The binder covers a stretch of strands and loops on pyroglutamyl-peptidase I from an Erysipelotrichia bacterium, where exposed aliphatic and aromatic side chains are bordered by polar and charged ones. All structures and binding effects described here are computed; none is measured.

Target sequence: MGKKLLITGFEPFNNEEINSSFLAVEQLDDKIGDYNLTKLLVPVVYGKAFDTVYRKVEELKPDAILCVGQAGGRKNVSLEKIAINYRSSAIYDNEGNKYQGVKIDENGCDGFFVNLDIERLAKISNSEVSLTAGSFVCNDLLYMLLNHYGSTIKIGFIHVPFLPEQAKEKNISMELEEMVKKLTLIIENL

Starting minibinder, 65 residues: EDEDEDEDEDYRERYRIVARVILENPELFFDSEFFSGSEEFFSNPELREIFAEAGLDEAKFRDFF

Backbone model:
Amino acid sequence: MGKKLLITGFEPFNNEEINSSFLAVEQLDDKIGDYNLTKLLVPVVYGKAFDTVYRKVEELKPDAILCVGQAGGRKNVSLEKIAINYRSSAIYDNEGNKYQGVKIDENGCDGFFVNLDIERLAKISNSEVSLTAGSFVCNDLLYMLLNHYGSTIKIGFIHVPFLPEQAKEKNISMELEEMVKKLTLIIENL
Amino acid sequence: EDEDEDEDEDYRERYRIVARVILENPELFFDSEFFSGSEEFFSNPELREIFAEAGLDEAKFRDFF
């Protein structure tokens, strides 16, 4: 009867004890709009994040995938427009990998647009559009998902801010309840 | 200085790649309402310079409207 949504959040990383993304995902109702939600915790590890989602996608055969990540330094929820074929980060992933200016797929396209109307979704949820998800594990996951499933599954990436207890400055953060409200609006209108 | 230059070059390289992705499928960028919502984004002089160097300058933006 209903559609299937795979929605993901990330484990803590960079010596942090929490990650706002999976905390927000956990609070979502199990059914929102036309979607029945399956929630998945994803490792902050290049390549392994994709492998984890890939295995669940092959099992579940979802109609849509929404990945949620944490972005410190942002005040609002943001929907990502483009994944790029690029790994570069000042920090290590959770298995000790660090890259500086390399391709995700040596023979792959430069990047992919997400296949959702994220401008409409951003307007509905009073969120923002971001051009790219960076060049760390979040972008790595989005690039690989779009490369593999972008012609057959709706795929998006959403960044949520720090929670107030994570942020050095409270005005550069968002309460968990507000994150959940915005994510709910996005999913209702997916 | 070397670390600062590396961070600036990473920022520039990311947006050079973004520009190339847009140029490969410009309608996916310009046919959406993103352009009207991105006006502040394109007011950034550094970003406009990076996009122009990649071949995505203001004249090409206007060609898609």

The binder's first helix lies across target Ile82, Ile84, Tyr86 and Thr132. Its second helix meets target Phe113, and its third reaches Leu131 and Glu119. Each step alters the working design, the best so far, and its substitutions are discarded unless they improve on it.

The first step makes I17L and V18F in the first helix and L28E in the second. Binder Ile17 rests on target Ile84, Tyr86 and Asp110, Val18 on Thr132, and Leu28 on Phe113. Together these substitutions are predicted to strongly disfavor binding. Leucine keeps the old partners, but the phenylalanine turns to target Ile82 and Leu131, and the binder shifts. Extra bulk under the helix and a carboxylate against an aromatic ring are both plausible costs.

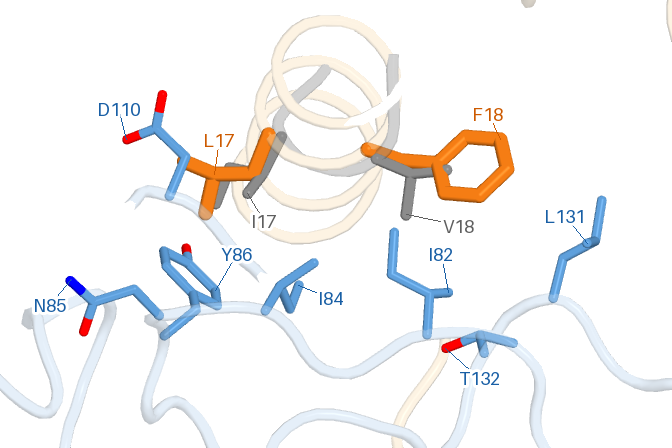
I17L and V18F near target Ile82, Ile84, Tyr86 and Leu131, with old side chains gray, new ones orange and target residues blue. In every panel, a dashed line is a polar contact in that particular model; only those that persist from model to model count as bonds in the text.

Next come Y15N, V18I and E24P, all in the first helix. Binder Tyr15 touches target Leu131 and Thr132, Val18 shares Thr132, and Glu24 sits near the similarly charged Asp110. In summary, predicted binding moves downward. The asparagine and proline find no stable partners, and the isoleucine only grazes the surface in a shifted pose. Losing the aromatic ring, or putting proline in a helix, may outweigh any relief from repulsion.

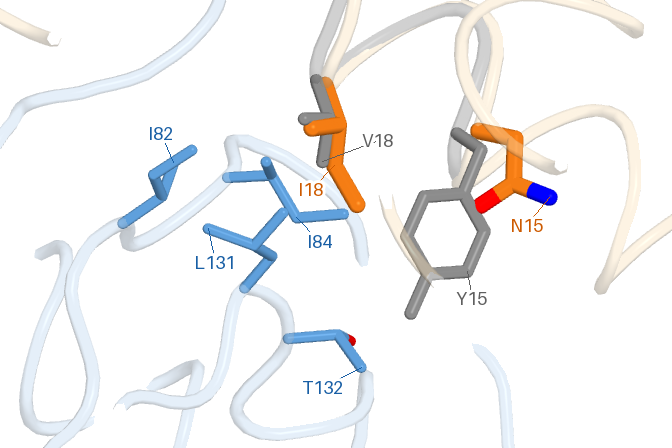
V18I and Y15N beside target Ile82, Ile84, Leu131 and Thr132.

E13M, V18L and F29R replace binder side chains that meet, respectively, target Tyr86, Thr132, and the pair Phe113 and Leu131. It would seem that they leave modelled affinity lower. Methionine stays on Tyr86, leucine moves to target Ile82 and Leu131, and arginine merely brushes target Lys81 and Glu119 as the binder resettles. Arginine is probably a poor replacement for a ring covering hydrophobic surface, though the larger residue at 18 may also contribute.

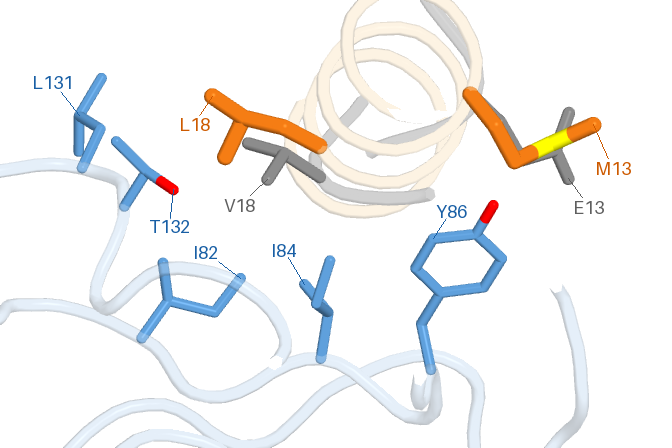
V18L and E13M with target Ile82, Tyr86, Leu131 and Thr132.

The following step combines N25V, F29L and F34H. Binder Asn25, in a loop, skims target Phe113; Phe29 spans target Phe113 and Leu131; and Phe34, in the third helix, lies against target Glu119, Val129 and Leu131. The combination is expected to disfavor binding. Valine settles on Phe113, but leucine loses steady contact and histidine scarcely reaches Glu119. The pose changes, and giving up both phenylalanines likely costs more than the valine recovers.

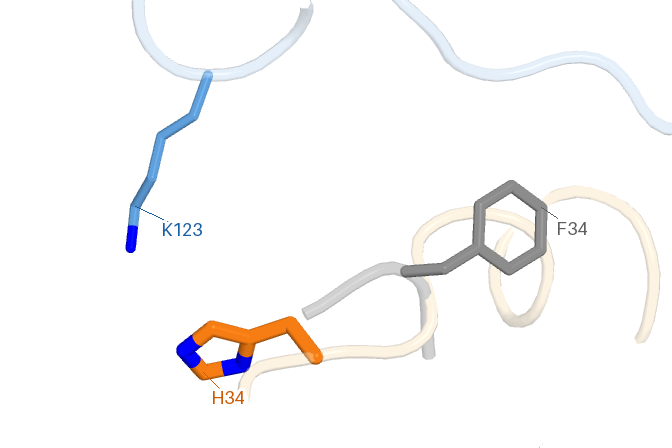
F34H near target Lys123, with the old binder laid onto the new pose.

I17L now appears with S32P and F34S. Binder Ile17 sits on target Ile84, Tyr86 and Asp110, while in the third helix Ser32 hydrogen-bonds to target Glu119 and Phe34 covers Glu119, Val129 and Leu131. The computed direction for binding is downward. Leucine again keeps its neighbors in a displaced pose, proline loses the hydrogen bond, and the new serine touches only Glu119. Weaker anchoring of the third helix is a reasonable explanation.

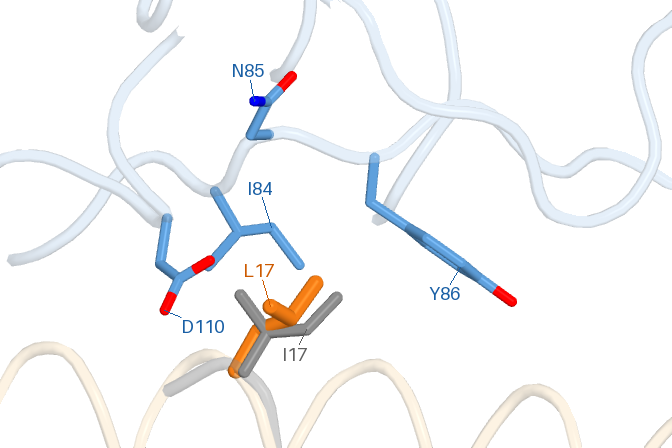
I17L among target Ile84, Asn85, Tyr86 and Asp110.

D10V, I17K and L28Y follow. Binder Asp10, early in the first helix, hydrogen-bonds to target Tyr86 and Ser88, Ile17 occupies the patch around target Ile84, and Leu28 leans on target Phe113. These appear to leave predicted affinity much lower. No reliable binding arrangement emerges, so the new contacts are unknown. Lost hydrogen bonds, a charge on hydrophobic surface and a bulkier ring could each be responsible.

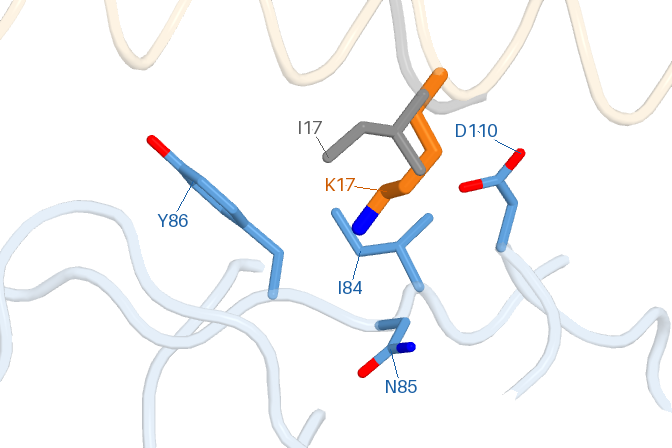
I17K near target Ile84, Tyr86 and Asp110, with the variant laid onto the earlier design's pose.

Another step brings R14H, R20D and F51L. In the binder's first helix, Arg14 stretches over target Ile84, Tyr86, Gly134 and Ser135, and Arg20 forms a salt bridge with target Asp110; Phe51, in the fourth helix, grazes target Leu131. The set is predicted to disfavor binding. In a shifted pose, histidine covers less surface but hydrogen-bonds to target Thr132, and leucine has no steady partner. The aspartate turns attraction to Asp110 into repulsion, a likely penalty.

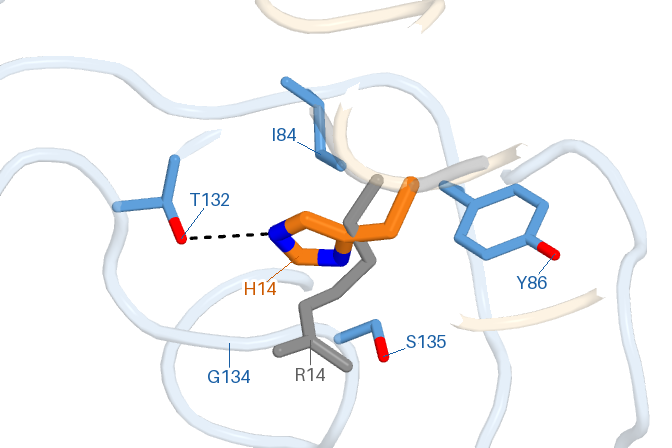
R14H with target Ile84, Tyr86, Thr132, Gly134 and Ser135.

E1Q changes the binder's N-terminus, and G37T and E40K its third helix. None of the original residues holds a steady target contact. In summary, predicted binding moves upward. Binder Gln1 lies on target Phe13 and makes a backbone hydrogen bond with Gln70, Thr37 meets target Val129, and Lys40 forms a salt bridge with target Glu128. The wider footprint probably outweighs contacts lost by binder Ser32 and Phe34, although the credit cannot be divided. All three substitutions enter the working design.

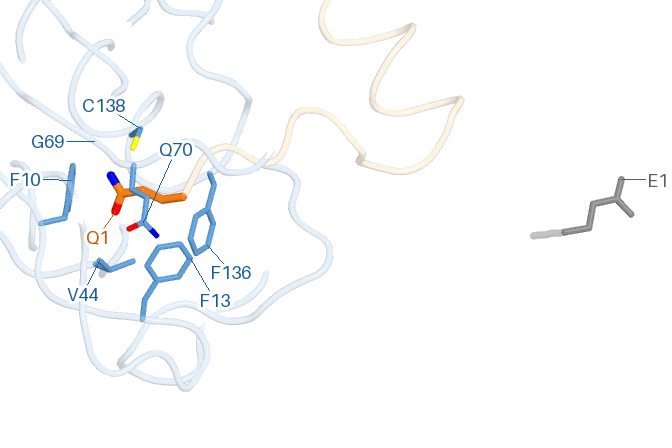
E1Q near target Phe13, Gln70 and Phe136, with the old binder laid onto the new pose.

On that background come D6P, R14A and F41M. Binder Asp6, in the N-terminal loop, has no regular partner; Arg14 spans target Ile84, Tyr86, Gly134 and Ser135; and Phe41, in the third helix, covers target Ser130 and Leu131. They would seem to leave computed affinity lower. Proline stays unengaged, alanine hardly reaches Ile84 and Tyr86, and methionine keeps only Leu131. The binder's Lys40 salt bridge also goes. Position 14 may need length to reach across its patch.

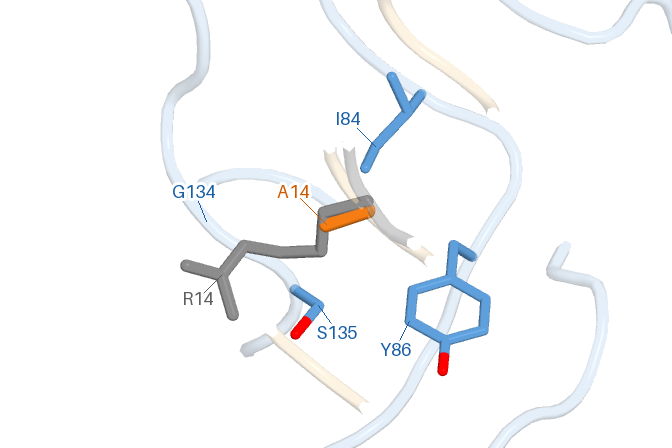
R14A facing target Ile84, Tyr86, Gly134 and Ser135.

E13L, Y15D and K40E alter binder residues that respectively touch target Tyr86, cover Leu131 and Thr132, and pair with Glu128. They are modelled as strongly disfavoring binding. Leucine makes only glancing contact with Tyr86, neither new acid engages the target, and the binder moves. Removing an aromatic contact while reversing the charge opposite Glu128 plausibly weakens two parts of the interface at once.

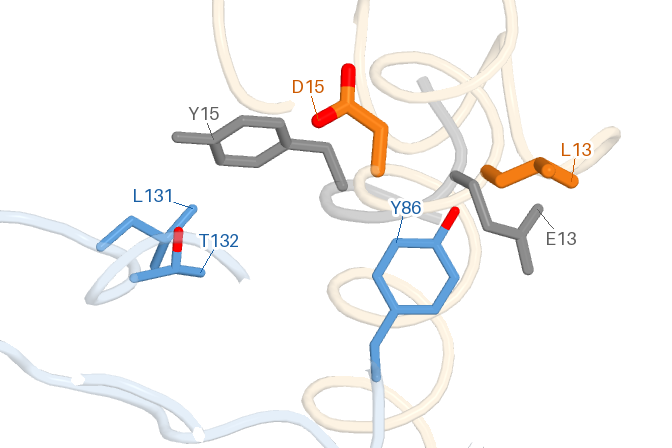
Y15D and E13L beside target Tyr86, Leu131 and Thr132.

The next set is E3V, N25L and K40D. Binder Glu3, in the N-terminal loop, lies against target Phe136, Asn25 skims Phe113, and Lys40 pairs with Glu128. The expected direction for binding is downward. Valine and aspartate hold no lasting contacts, and leucine engages Phe113 no better than asparagine does. The lost salt bridge and a looser N-terminal loop are both candidate causes.

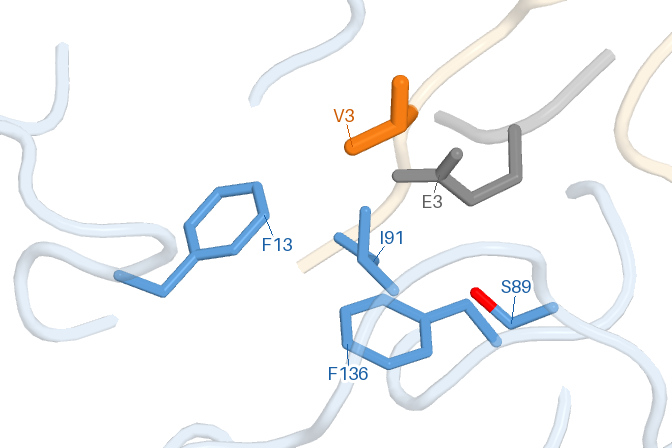
E3V with target Phe13, Ser89, Ile91 and Phe136.

D6P is then combined with D10F and F34Q. Binder Asp6 is unengaged, Asp10 hydrogen-bonds to target Tyr86 and Ser88, and Phe34 now rests on target Lys81 and Glu119. It would seem that predicted affinity stays about where it was. Proline remains free, the new phenylalanine lies on target Ser88, Ser89 and Gln100, and glutamine hydrogen-bonds to Glu119. Trading hydrogen bonds for packing at one site, and the reverse at another, may roughly balance. The working design is unchanged.

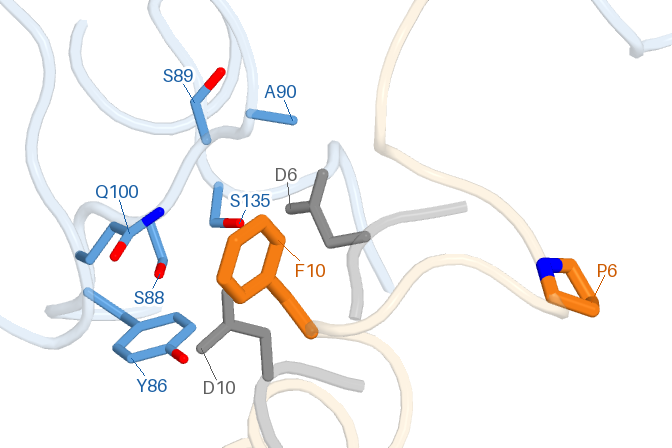
D10F and D6P near target Tyr86, Ser88, Ser89 and Gln100.

R14K, S38A and F41Y come next. Binder Arg14 lies over target Ile84, Tyr86, Gly134 and Ser135, Ser38 in the third helix has no steady partner, and Phe41 covers target Ser130 and Leu131. These substitutions are predicted to favor binding. Lysine lies along target Ile84, Thr132 and Gly134, alanine stays off the surface, and tyrosine keeps the Leu131 contact while hydrogen-bonding to its backbone. Conservative changes may refine the fit here, but none is tested alone. All three join the working design.

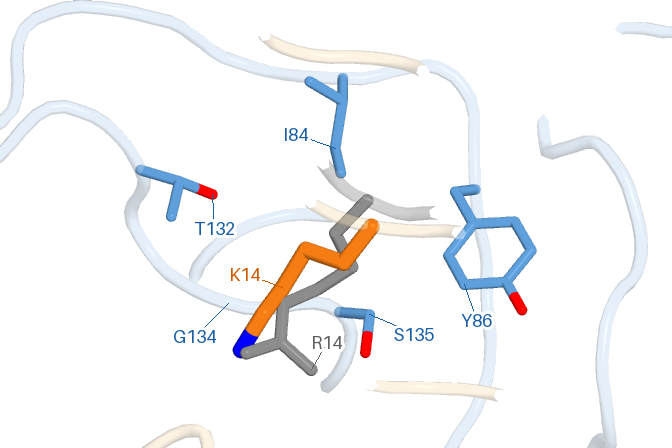
R14K among target Ile84, Tyr86, Thr132, Gly134 and Ser135.

The step after that makes E3D, E13D and V18W. Binder Glu3 now forms a salt bridge with target Arg74, Glu13 touches Tyr86, and Val18 sits on Leu131 and Thr132. In summary, computed binding moves sharply downward. Binder Asp3 loses the bridge and just brushes target Phe13, while Asp13 keeps its partner. Tryptophan reaches target Ile82 and hydrogen-bonds to the Leu131 backbone, but binder Val21 loses Ile82. The indole may be gaining contacts at its neighbor's expense, and the shorter acid at 3 may not reach Arg74.

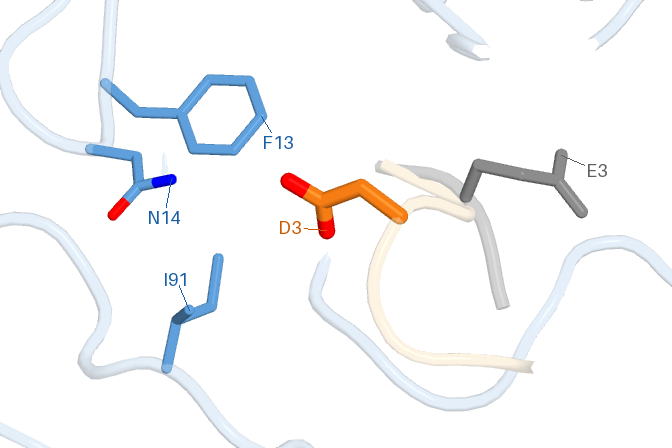
E3D near target Phe13, Asn14 and Ile91, with the old binder laid onto the new pose.

I17A, K40F and Y41F follow. Binder Ile17 rests on target Ile84 and Tyr86, while Lys40 and Tyr41 hydrogen-bond to the backbone of target Val129 and Leu131, respectively. They appear to leave modelled affinity far lower. Alanine retains only Ile84, binder Phe40 disengages, and Phe41 touches Val129 and Leu131 in an altered pose. Thinner packing under the first helix, combined with the loss of both backbone bonds, probably loosens the interface.

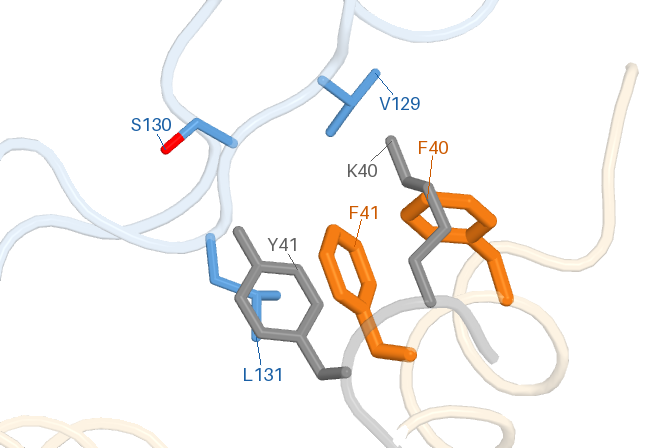
Y41F and K40F alongside target Val129, Ser130 and Leu131.

Y41F recurs with S36A and T37G, all in the third helix. Binder Ser36 has no stable contact, Thr37 touches target Val129 and Leu131, and Tyr41 both covers and hydrogen-bonds to Leu131. The predicted influence on binding is roughly neutral, so the working design stands. Alanine stays unengaged and glycine makes only faint contact, but phenylalanine covers target Ser130 and Leu131, and binder Ala38 and Phe42 also close onto Leu131. The tyrosine hydroxyl thus looks dispensable, at least when nearby packing can compensate.

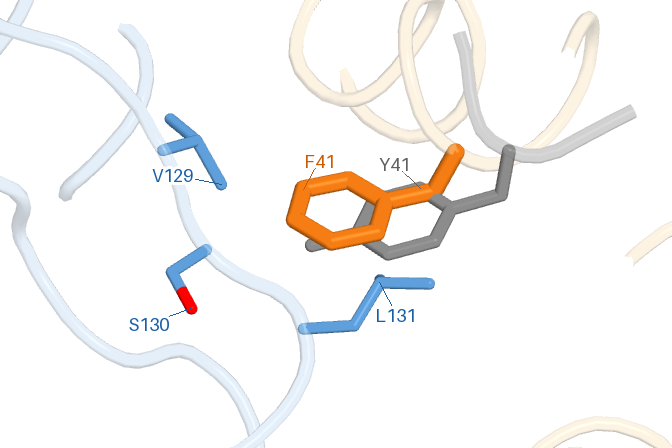
Y41F against target Val129, Ser130 and Leu131.

D2E and E3Q in the N-terminal loop are paired with F51E. Binder Asp2 skims target Phe13 and Gln70, Glu3 bridges to Arg74, and Phe51 lightly touches Leu131. The predicted direction for binding is steeply downward. None of the new residues holds the target, the pose moves, and binder Tyr41 loses its hydrogen bond. Beyond the missing salt bridge, direct contacts explain little of so large a fall; a charge at 51 might disturb the binder's own core.

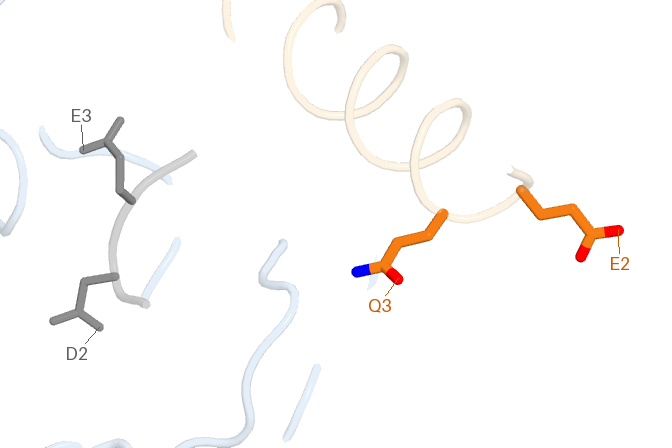
E3Q and D2E, with the old binder laid onto the new pose and no target residue near enough to draw.

E7S, L28G and F34N change an unengaged loop glutamate, the leucine on target Phe113, and the phenylalanine now on target Lys81 and Leu131. It would seem that they leave expected affinity lower. Serine stays free, glycine scarcely meets Lys81 and Phe113, and asparagine moves to target Glu119. Reduced hydrophobic cover over Phe113 and Leu131 is the likely reason.

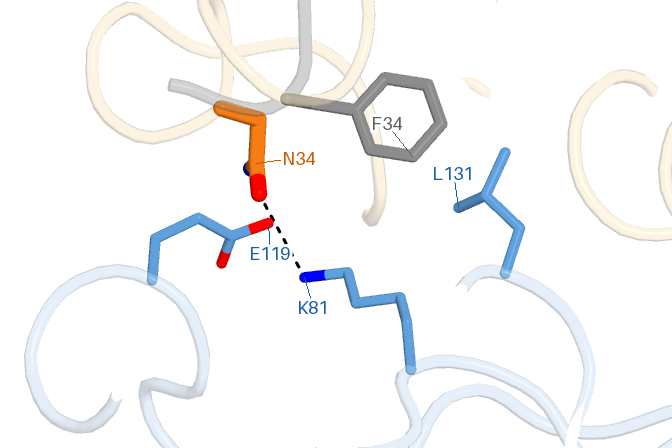
F34N with target Lys81, Glu119 and Leu131.

The best design overall carries E1Q, R14K, G37T, S38A, E40K and F41Y. It is predicted to bind better than the starting design, with a confidently modelled interface.

Final sequence: QDEDEDEDEDYREKYRIVARVILENPELFFDSEFFSTAEKYFSNPELREIFAEAGLDEAKFRDFF

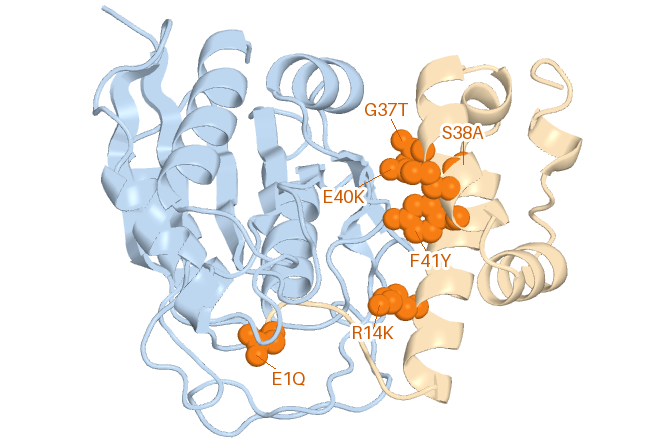
The whole final complex, with the target pale blue, the binder pale orange and side chains that differ from the start as orange spheres.

Because substitutions always come in groups, the preferences at single positions are inferences. The predictions favor a closely fitted hydrophobic center over target Ile82, Ile84, Tyr86, Phe113, Leu131 and Thr132. On the binder, that means aromatic rings at 15 and 41, isoleucine at 17, a compact valine at 18 and leucine at 28, supported by the unvaried Val21 and Ile22. Position 14 suits a long, basic side chain, and the phenylalanines at 29 and 51 seem worth keeping.

Around the rim, the predictions favor complementary polar groups: binder Glu3 facing target Arg74, Arg20 facing Asp110, and Lys40 near Glu128 and the Val129 backbone. Binder positions 10, 34 and 37 allow some exchange when other contacts compensate. The changes to avoid are enlarging position 18, trimming 14, 17 or 28 to a stub, putting charges in the hydrophobic center, and placing acids at 20 or 40, opposite the target's own carboxylates.